Substitutions in an antibody Fv against a Caldivirga thioredoxin-like protein

The target was a thioredoxin-like fold domain-containing protein from the archaeon Caldivirga, or possibly one domain of it. Its binding site comprised strands (E2, I4, E32, L63, V68), helices (L25, N39, D40, E43, L44, K47, Y48) and loops, numbered along this sequence: MEVIVITASWDVHLGFIKYHCRRLLRKGIPCEVTMINNNDAKELLIKYGVKNGIIRIPTVLVLSKNGVNVIDVYQLRSL

The starting Fv was: VH: EVQLQQSGAELVKAGASVKLSCPASGLSHPSPYLHWVKQRPEQGLEWIGRIIRVTGLTKFDPKFQGKATITADTSSNTAYLQLSSLTSEDTAVYYCARRLNKALYYWGQGTTLTVSS VL: DIQMTQSSSSFSVSLGDRVTITCKATEDIDDKVAWYQQKPGSAPRLLISGEEIRQTGVPSRFSGSGSGKDYTLSITSLQTEDVATYYCQQIWNTPRTFGGGTKLEIK

Predicted complex (target, then binder):
């Protein structure tokens, strides 16, 4: 399982994201915080981060053997 | 330290193709990212590309576009590197690796490929 | 694409020395650099991941530093087992390019 958070430097959730991503890393769960200007992030954002024609920032992805789940940013706490 | 069990050494004629395998067995928390790295004799490491196994999305270094293909088989939990139109420049050790914290933490032992004329 | 340059291909060093290995990126990589050790006949071993995180089991004499385009791996009090080739890798963007390597040799 791997968590990828696609965000921006202006995202008000950035502190919450960084804190919980570090917590997941301490538990041995890979967690990447990346930015919308990163070319790998753009690929994932286009595929998973668009809802009703709107790009969602942040986009939080959980990648597992069963596929890709898009979760709400506050659900990072529950992982 | 966990190491990925790569396929054995290959001796292949120039102009042919080869398919190298990297099974993921033995990892308790495998990242879906799998990378391939090339190392020619007495040379440095070259990043070839990676696949995100659950999406099938691949990325390659431009030097390997058209040379390398990366695939994965979810049923066997195995990733593959196929190299086409082999030349002497393809003689190298090929490593598969999986990431932890964005960096390549789990490495295979490498597969030695020798391309003969 | 981002290129990584290690300016020295080899160093002759003495046991107990402080050794500094440098790596320069062609673009700002936001401290997204990894450092690997490789001994002959073996796969590379990750020492330092992005944001200068030392991996479990890596001796504390190894440390990473740097920002922007310029990064270093430092080894304090060099030991015999540190004789190896060291690679940097940028882990910011694809292609995830490696530096050319720096080989340490004990005098």
């Amino acid at each position: 399982m791997e968590v990828i958070v696609i965000t921006a430097s202006w995202d008000v959730h950035l502190g919450f994201i960084k804190y919980h991503c570090r917590r997941l890393l301490r538990k041995g769960i890979p967690c990447e915080v990346t930015m919308i200007n990163n070319n790998d992030a753009k690929e994932l954002l286009i595929k998973y981060g668009v809802k009703n024609g709107i790009i969602r920032i942040p986009t939080v992805l959980v990648l597992s053997k069963n596929g890709v789940n898009v979760i709400d940013v506050y659900q990072l706490r529950s992982l | 330290e966990v190491q990925l069990q790569q396929s054995g050494a290959e001796l292949v004629k120039a102009g042919a193709s080869v398919k190298l395998s990297c099974p993921a067995s033995g990892l308790s928390h495998p990242s879906p990212y799998l990378h391939w790295v090339k190392q020619r004799p007495e040379q440095g490491l070259e990043w070839i590309g990676r696949i995100i196994r659950v999406t099938g999305l691949t990325k390659f270094d431009p030097k390997f576009q058209g040379k390398a293909t990366i695939t994965a088989d979810t049923s066997s939990n195995t990733a593959y590197l196929q190299l086409s139109s082999l030349t002497s420049e393809d003689t190298a050790v090929y490593y598969c690796a999986r990431r932890l914290n964005k960096a390549l933490y789990y490495w295979g032992q490498g597969t030695t490929l020798t391309v003969s004329s | 694409d981002i290129q990584m340059t290690q300016s020295s291909s080899s160093f002759s060093v003495s046991l107990g020395d402080r050794v500094t290995i440098t790596c320069k990126a062609t673009e700002d990589i936001d401290d997204k650099v990894a450092w690997y050790q490789q001994k002959p006949g073996s796969a590379p071993r990750l020492l330092i991941s992005g944001e200068e995180i030392r991996q479990t089991g890596v001796p504390s004499r190894f440390s990473g530093s740097g920002s922007g385009k310029d990064y270093t791996l430092s080894i304090t009090s060099l030991q015999t087992e540190d004789v190896a080739t060291y690679y940097c890798q940028q882990i910011w963007n694809t292609p995830r390019t490696f530096g050319g390597g720096t080989k340490l040799e004990i005098k």

Numbering is sequential along each chain, and binder residues are labelled VH or VL. All structures and binding effects were computed, and none was measured. Each design was made from the best so far, the incumbent, and compared with it.

When VH V54D, VL W92L and VL T94R were introduced, the predicted verdict for binding was impairment. The variant had no reliable pose, so only the old contacts offer clues. VH V54, in CDR-H2, had rested against target L63 and K65. In CDR-L3, the VL W92 backbone had hydrogen-bonded to target N38, and VL T94 to target N39 and D40. Charge beside a leucine, or a long arginine in a close polar fit, could have been costly.

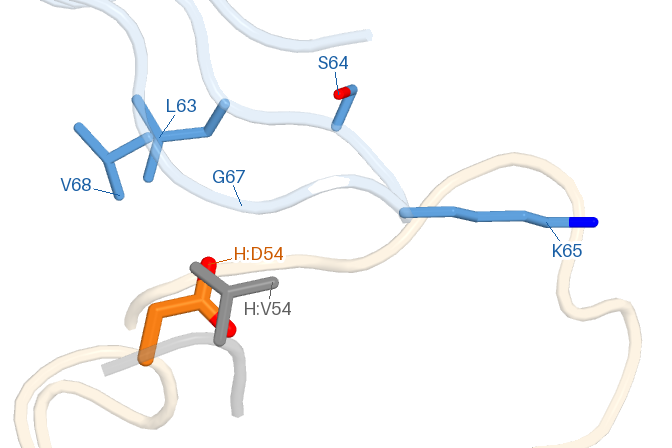
VH V54D near target L63, K65 and V68, with the old side chain gray, the new one orange and target residues blue. Only one of the repeated predictions is pictured each time, with dashes for its possible hydrogen bonds; a bond that most other predictions lack is treated as absent in the text.

Predicted binding after VH T55G and VH R99Y was worse than the incumbent's, and the pose was uncertain. VH T55 had leaned on target Y48, while VH R99, in CDR-H3, had formed salt bridges with target E2 and E32. Glycine has no side chain to pack, and tyrosine no positive charge to offer.

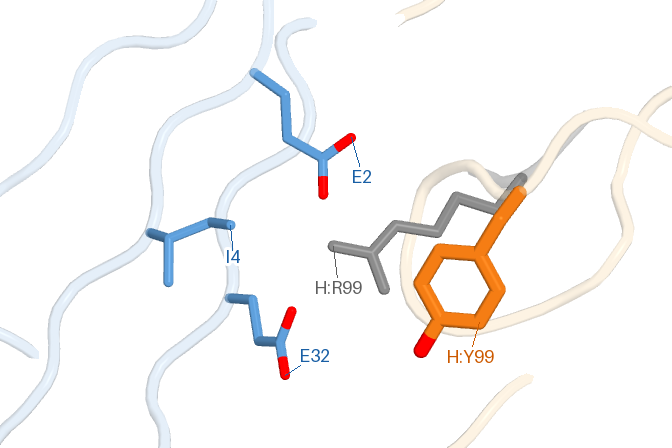
VH R99Y, laid onto the earlier design's pose, near target E2, I4 and E32.

Once VH S31D and VH Y33F were in CDR-H1, expected affinity was lower, with no dependable pose. VH S31 had hydrogen-bonded to target E2, and VH Y33 had lain against target E2 and I4. Phenylalanine kept the ring, but aspartate plausibly repelled the glutamate that serine had bonded to.

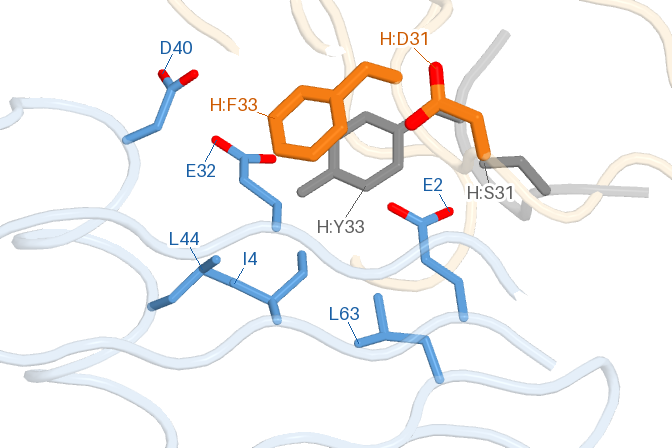
VH Y33F and VH S31D near target E2, I4 and E32.

The variant with VH S31V, VH Y33N and VH R99I was set against the incumbent, and its modelled binding was far inferior. Its placement was unresolved. A hydroxyl, an aromatic ring and a positive charge, all previously touching target E2, had gone together, which probably left that strand poorly matched.

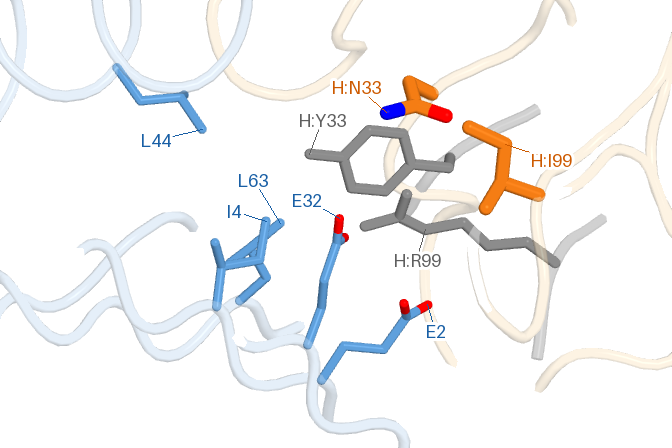
VH Y33N and VH R99I near target E2, I4 and E32.

Under VH L100M and VH K102Q, in CDR-H3, predicted affinity held about steady. VH L100 had touched target P30, whereas methionine found no lasting partner. VH Q102 hydrogen-bonded to target E32, where lysine had only packed. The pose shifted, moving VH S31 and VH Y33 from target E2 to E32, and VH P32 from target L63 to I4. Gains and losses apparently balanced, and the incumbent stayed.

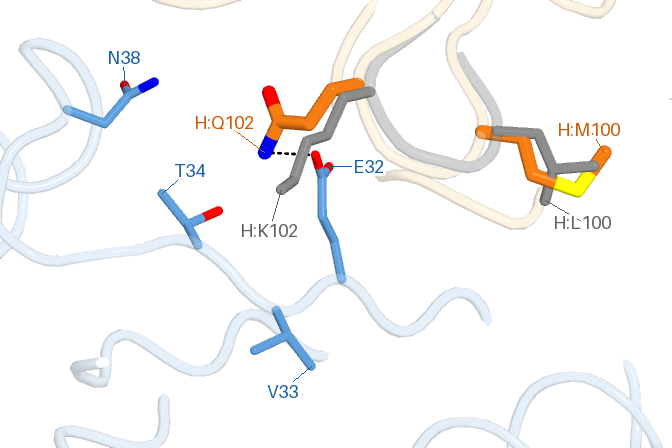
VH K102Q and VH L100M near target E32, V33 and T34, with the old binder laid onto the new pose.

With VH L57I and VH R99E, the computed verdict was weaker binding, and no trustworthy pose emerged. VH L57, in CDR-H2, had rested on target E43, and isoleucine changed its branching. The charge reversal at VH 99 was the more obvious suspect, since it put an acid where arginine had paired with target E2 and E32.

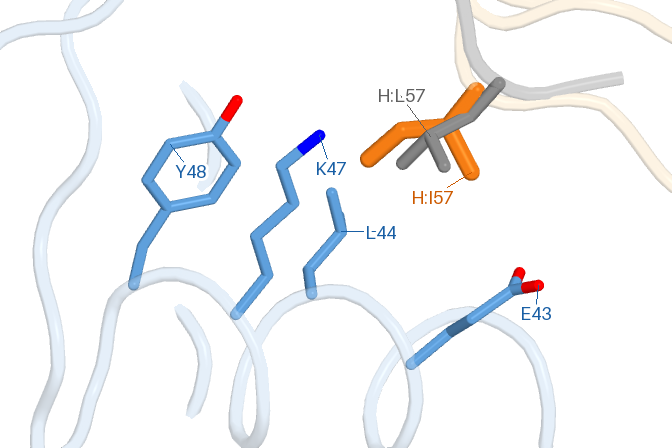
VH L57I near target E43, L44, K47 and Y48.

Modelled binding after VH I52V, VH T55S and VL T94I was far worse than the incumbent's, without a settled pose. VH I52 had only grazed target L44 and L63, and VH T55 had met target Y48; both became smaller. Isoleucine at VL 94 lacked the hydroxyl that had bonded to target N39 and D40. Reduced packing and lost hydrogen bonds may have compounded.

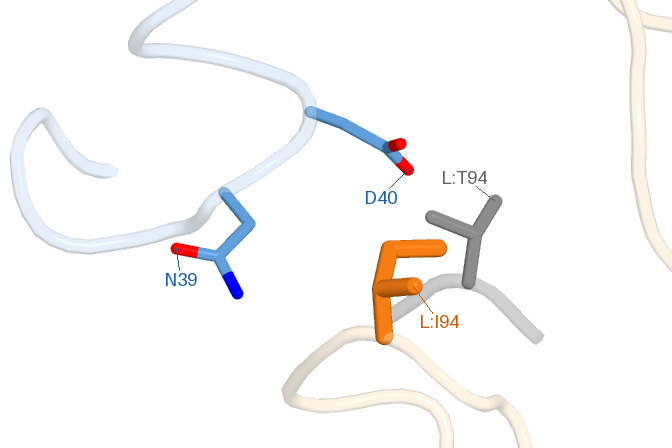
VL T94I near target N39 and D40.

Once VH N101W and VL T94L were in the sequence, predicted affinity was lower and the pose doubtful. VH N101 had merely brushed target L25, and tryptophan added considerable bulk there. Leucine at VL 94 again offered hydrocarbon to polar target N39 and D40, a likely mismatch.

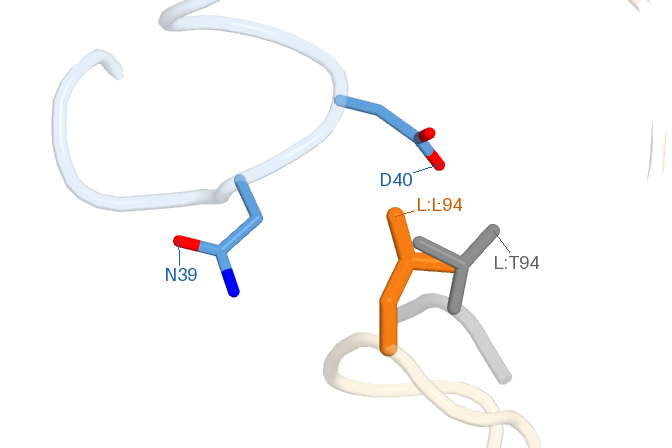
VL T94L near target N39 and D40.

The variant with VH I52V and VH V54Q proved inferior in computed binding and could not be placed reliably. Shortening VH 52 and putting a polar amide at VH 54 may have weakened the nonpolar contact around target L63.

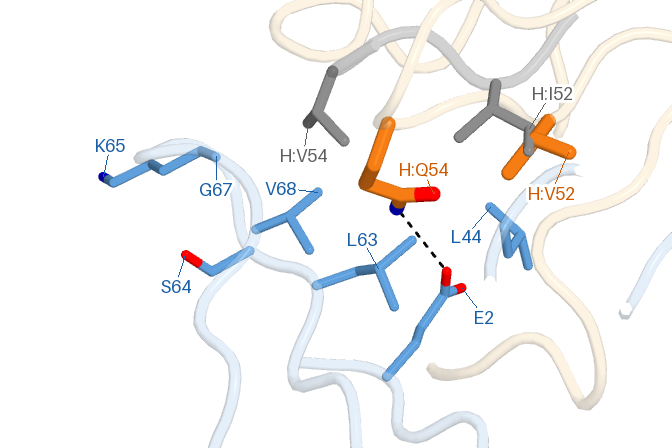
VH V54Q and VH I52V near target L44, L63 and K65.

Under VH P32F and VL N93D, predicted affinity went up greatly, and this design became the incumbent. VH P32 had touched target L63. Phenylalanine spread across target L63, S64 and K65, and its backbone, which has the amide hydrogen that proline lacks, hydrogen-bonded to target E2. VL D93 kept asparagine's bond to the target N39 backbone, but now only packed against target N38 and brought like charge close to target D40. VL T94 also lost a hydrogen bond to target N39. The contacts pointed toward phenylalanine, although neither substitution was tested alone.

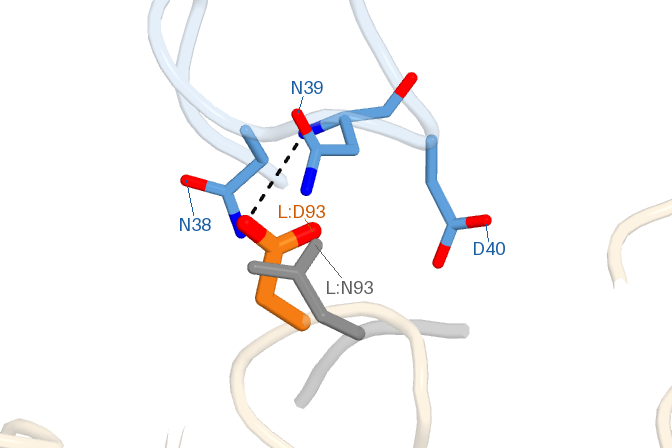
VL N93D near target N38, N39 and D40.

When VL W92Y and VL T94S were introduced, the predicted verdict was improvement, and both were carried forward. Tyrosine kept the backbone bond to target N38 but gave up the packing that tryptophan had made on target M35 and N38 in the incumbent. Threonine had packed on target D40 and bonded through its backbone to target N39; serine instead hydrogen-bonded to D40 through both backbone and side chain. That closer polar fit may have outweighed the lost packing, which included VH N101 on target L25.

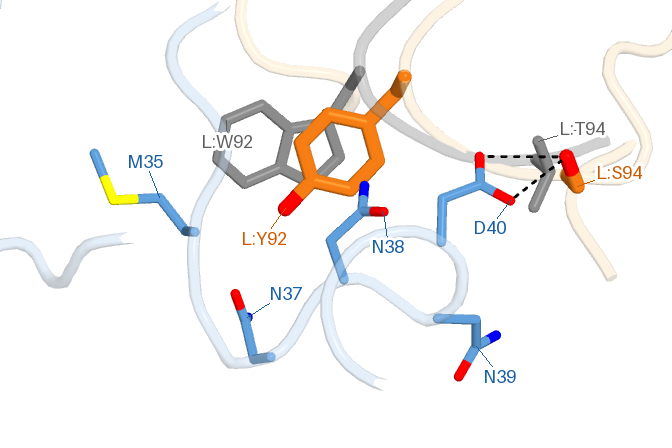
VL W92Y and VL T94S near target M35, N38, N39 and D40.

Expected binding after VH Y33H and VH R50I was far worse than the incumbent's. Histidine still touched target I4 and hydrogen-bonded to target E2. VH R50, in CDR-H2, had formed salt bridges with target D40 and E43, whereas isoleucine made no lasting contact. Neighbouring contacts rearranged too, but leaving these acids without the arginine was the likeliest cost.

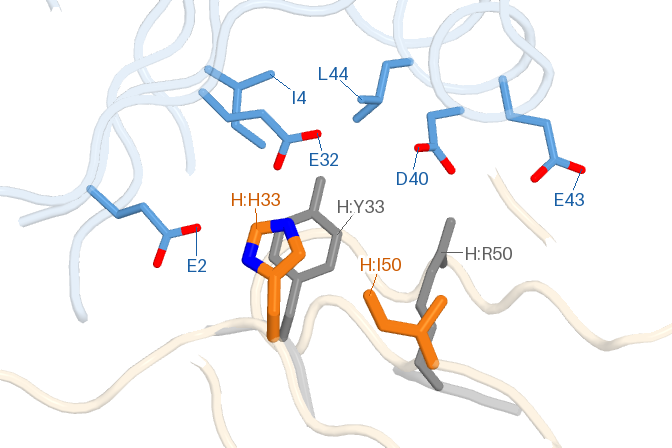
VH Y33H and VH R50I near target E2, I4, D40 and E43.

Once VH F32L and VL S94F were in place, modelled affinity was much lower, and no reliable pose remained. Leucine offered less surface than the ring that had covered target E2 and L63 through K65. At VL 94, a bulky ring replaced the hydroxyl bonded to target D40. Either could have disturbed the fit.

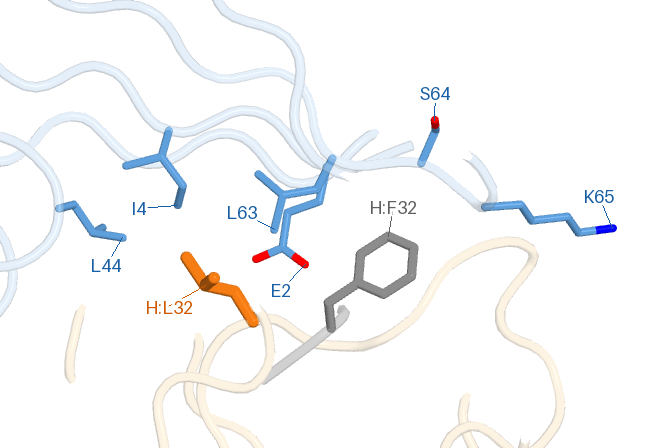
VH F32L near target E2, L63, S64 and K65.

The variant with VH R99V and VL S94K was far inferior to the incumbent in predicted binding, with an undetermined pose. Valine could not replace the salt bridges to target E2 and E32. Lysine might seem a natural partner for target D40, but any such benefit failed to compensate, and it may have been too long for serine's place.

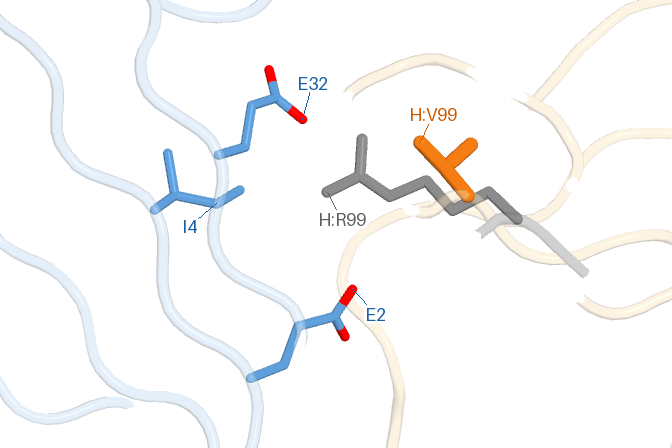
VH R99V near target E2, I4 and E32.

Under VH P30T, VH Y33W and VL D93T, predicted affinity went up, making this the incumbent. VH 30 had no lasting target contact before or after. Tryptophan kept tyrosine's contact with target I4 and reached D40 in place of E2. VL T93 removed the negative charge beside target D40, hydrogen-bonded to target N38 and kept the bond to the N39 backbone, though it gave up aspartate's other bonds. VH I52 and VH L57 also settled against target L44. Charge relief and fuller packing may both have helped.

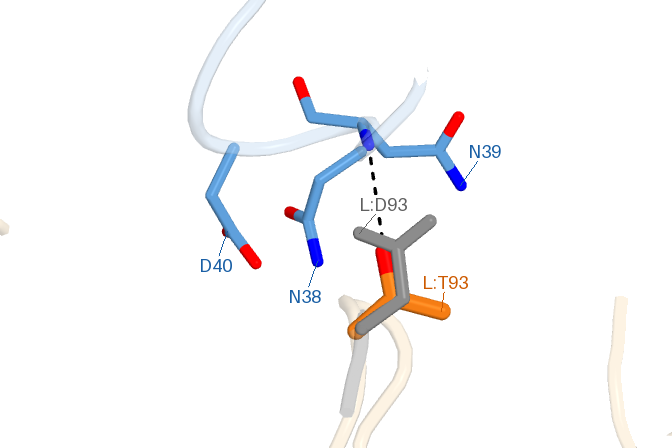
VL D93T near target N38, N39 and D40.

With VH T55V and VH L57I, the computed verdict for binding was impairment. Valine kept threonine's backbone bond to target K47 and its contact with Y48, and added L44. However, leucine had spanned target E43, L44 and K47, while isoleucine reached only E43, and VH R50 lost its salt bridge to E43. These losses probably outweighed the added packing.

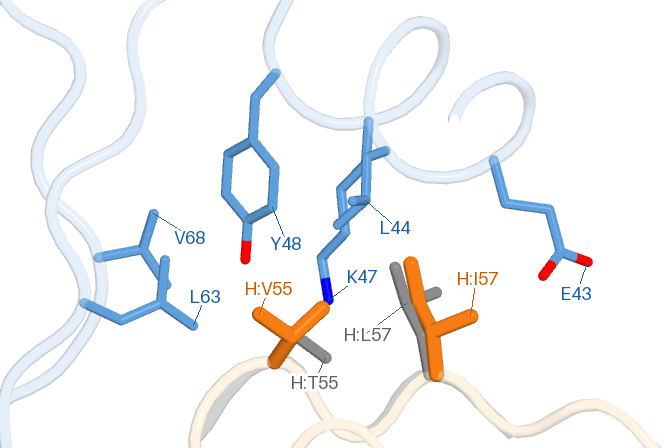
VH T55V and VH L57I near target E43, L44, K47 and Y48.

Predicted binding after VH V54I and VH L57Y was worse than the incumbent's. The direct contacts did not explain this, since VH 54 still met target L63, K65 and G67, and VH 57 still met target E43, L44 and K47. The larger side chains may have displaced their neighbours: VH R50 lost target E43, VH T55 its bond to K47, and VH F32 its contact with K65. New links from VH K59 to target E43 and VH W33 to E2 apparently did not compensate.

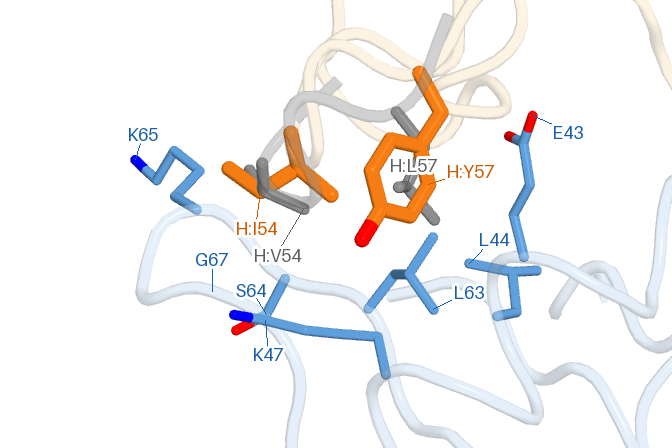
VH V54I and VH L57Y near target E43, L44, K47, L63 and K65.

The best design overall carried VH P30T, P32F and Y33W with VL W92Y, N93T and T94S. It had a confidently modelled interface and was predicted to bind far better than the start. Its sequence was: VH: EVQLQQSGAELVKAGASVKLSCPASGLSHTSFWLHWVKQRPEQGLEWIGRIIRVTGLTKFDPKFQGKATITADTSSNTAYLQLSSLTSEDTAVYYCARRLNKALYYWGQGTTLTVSS VL: DIQMTQSSSSFSVSLGDRVTITCKATEDIDDKVAWYQQKPGSAPRLLISGEEIRQTGVPSRFSGSGSGKDYTLSITSLQTEDVATYYCQQIYTSPRTFGGGTKLEIK

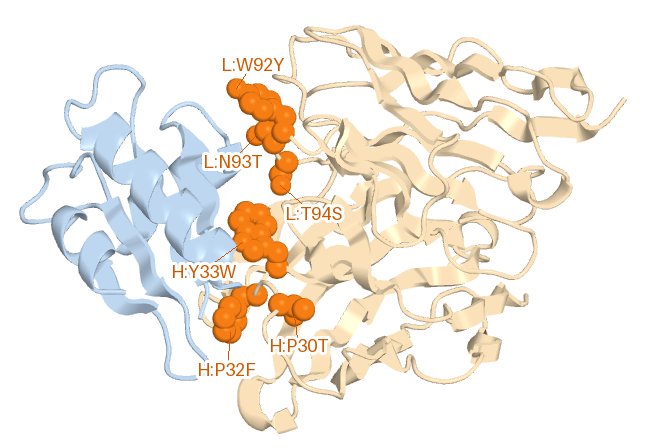
The final complex, with the target pale blue, the binder pale orange and side chains that differ from the start as orange spheres.

Substitutions always came in groups, so the preferences at single positions remain inferences. The predictions favored positive charge facing the target's acids: VH R99 for E2 and E32, and VH R50 and VL R96 for D40, with VH R50 also reaching E43. They favored aromatic rings in CDR-H1, with VH F32 over target L63 through K65 and VH W33 on I4, beside a hydroxyl at VH 31 for E2. In CDR-H2 they favored keeping I52, V54, T55 and L57 against the target surface formed by L44, K47, Y48 and L63. Target N38 through D40 was best matched by the VL Y92 backbone and small, neutral hydroxyl side chains at VL 93 and 94. The predictions argued against removing the VH arginines, placing an acid at VH 31 or 99, putting a polar side chain at VH 54, reshaping VH 57, or giving VL 94 anything bulky or lacking a hydroxyl.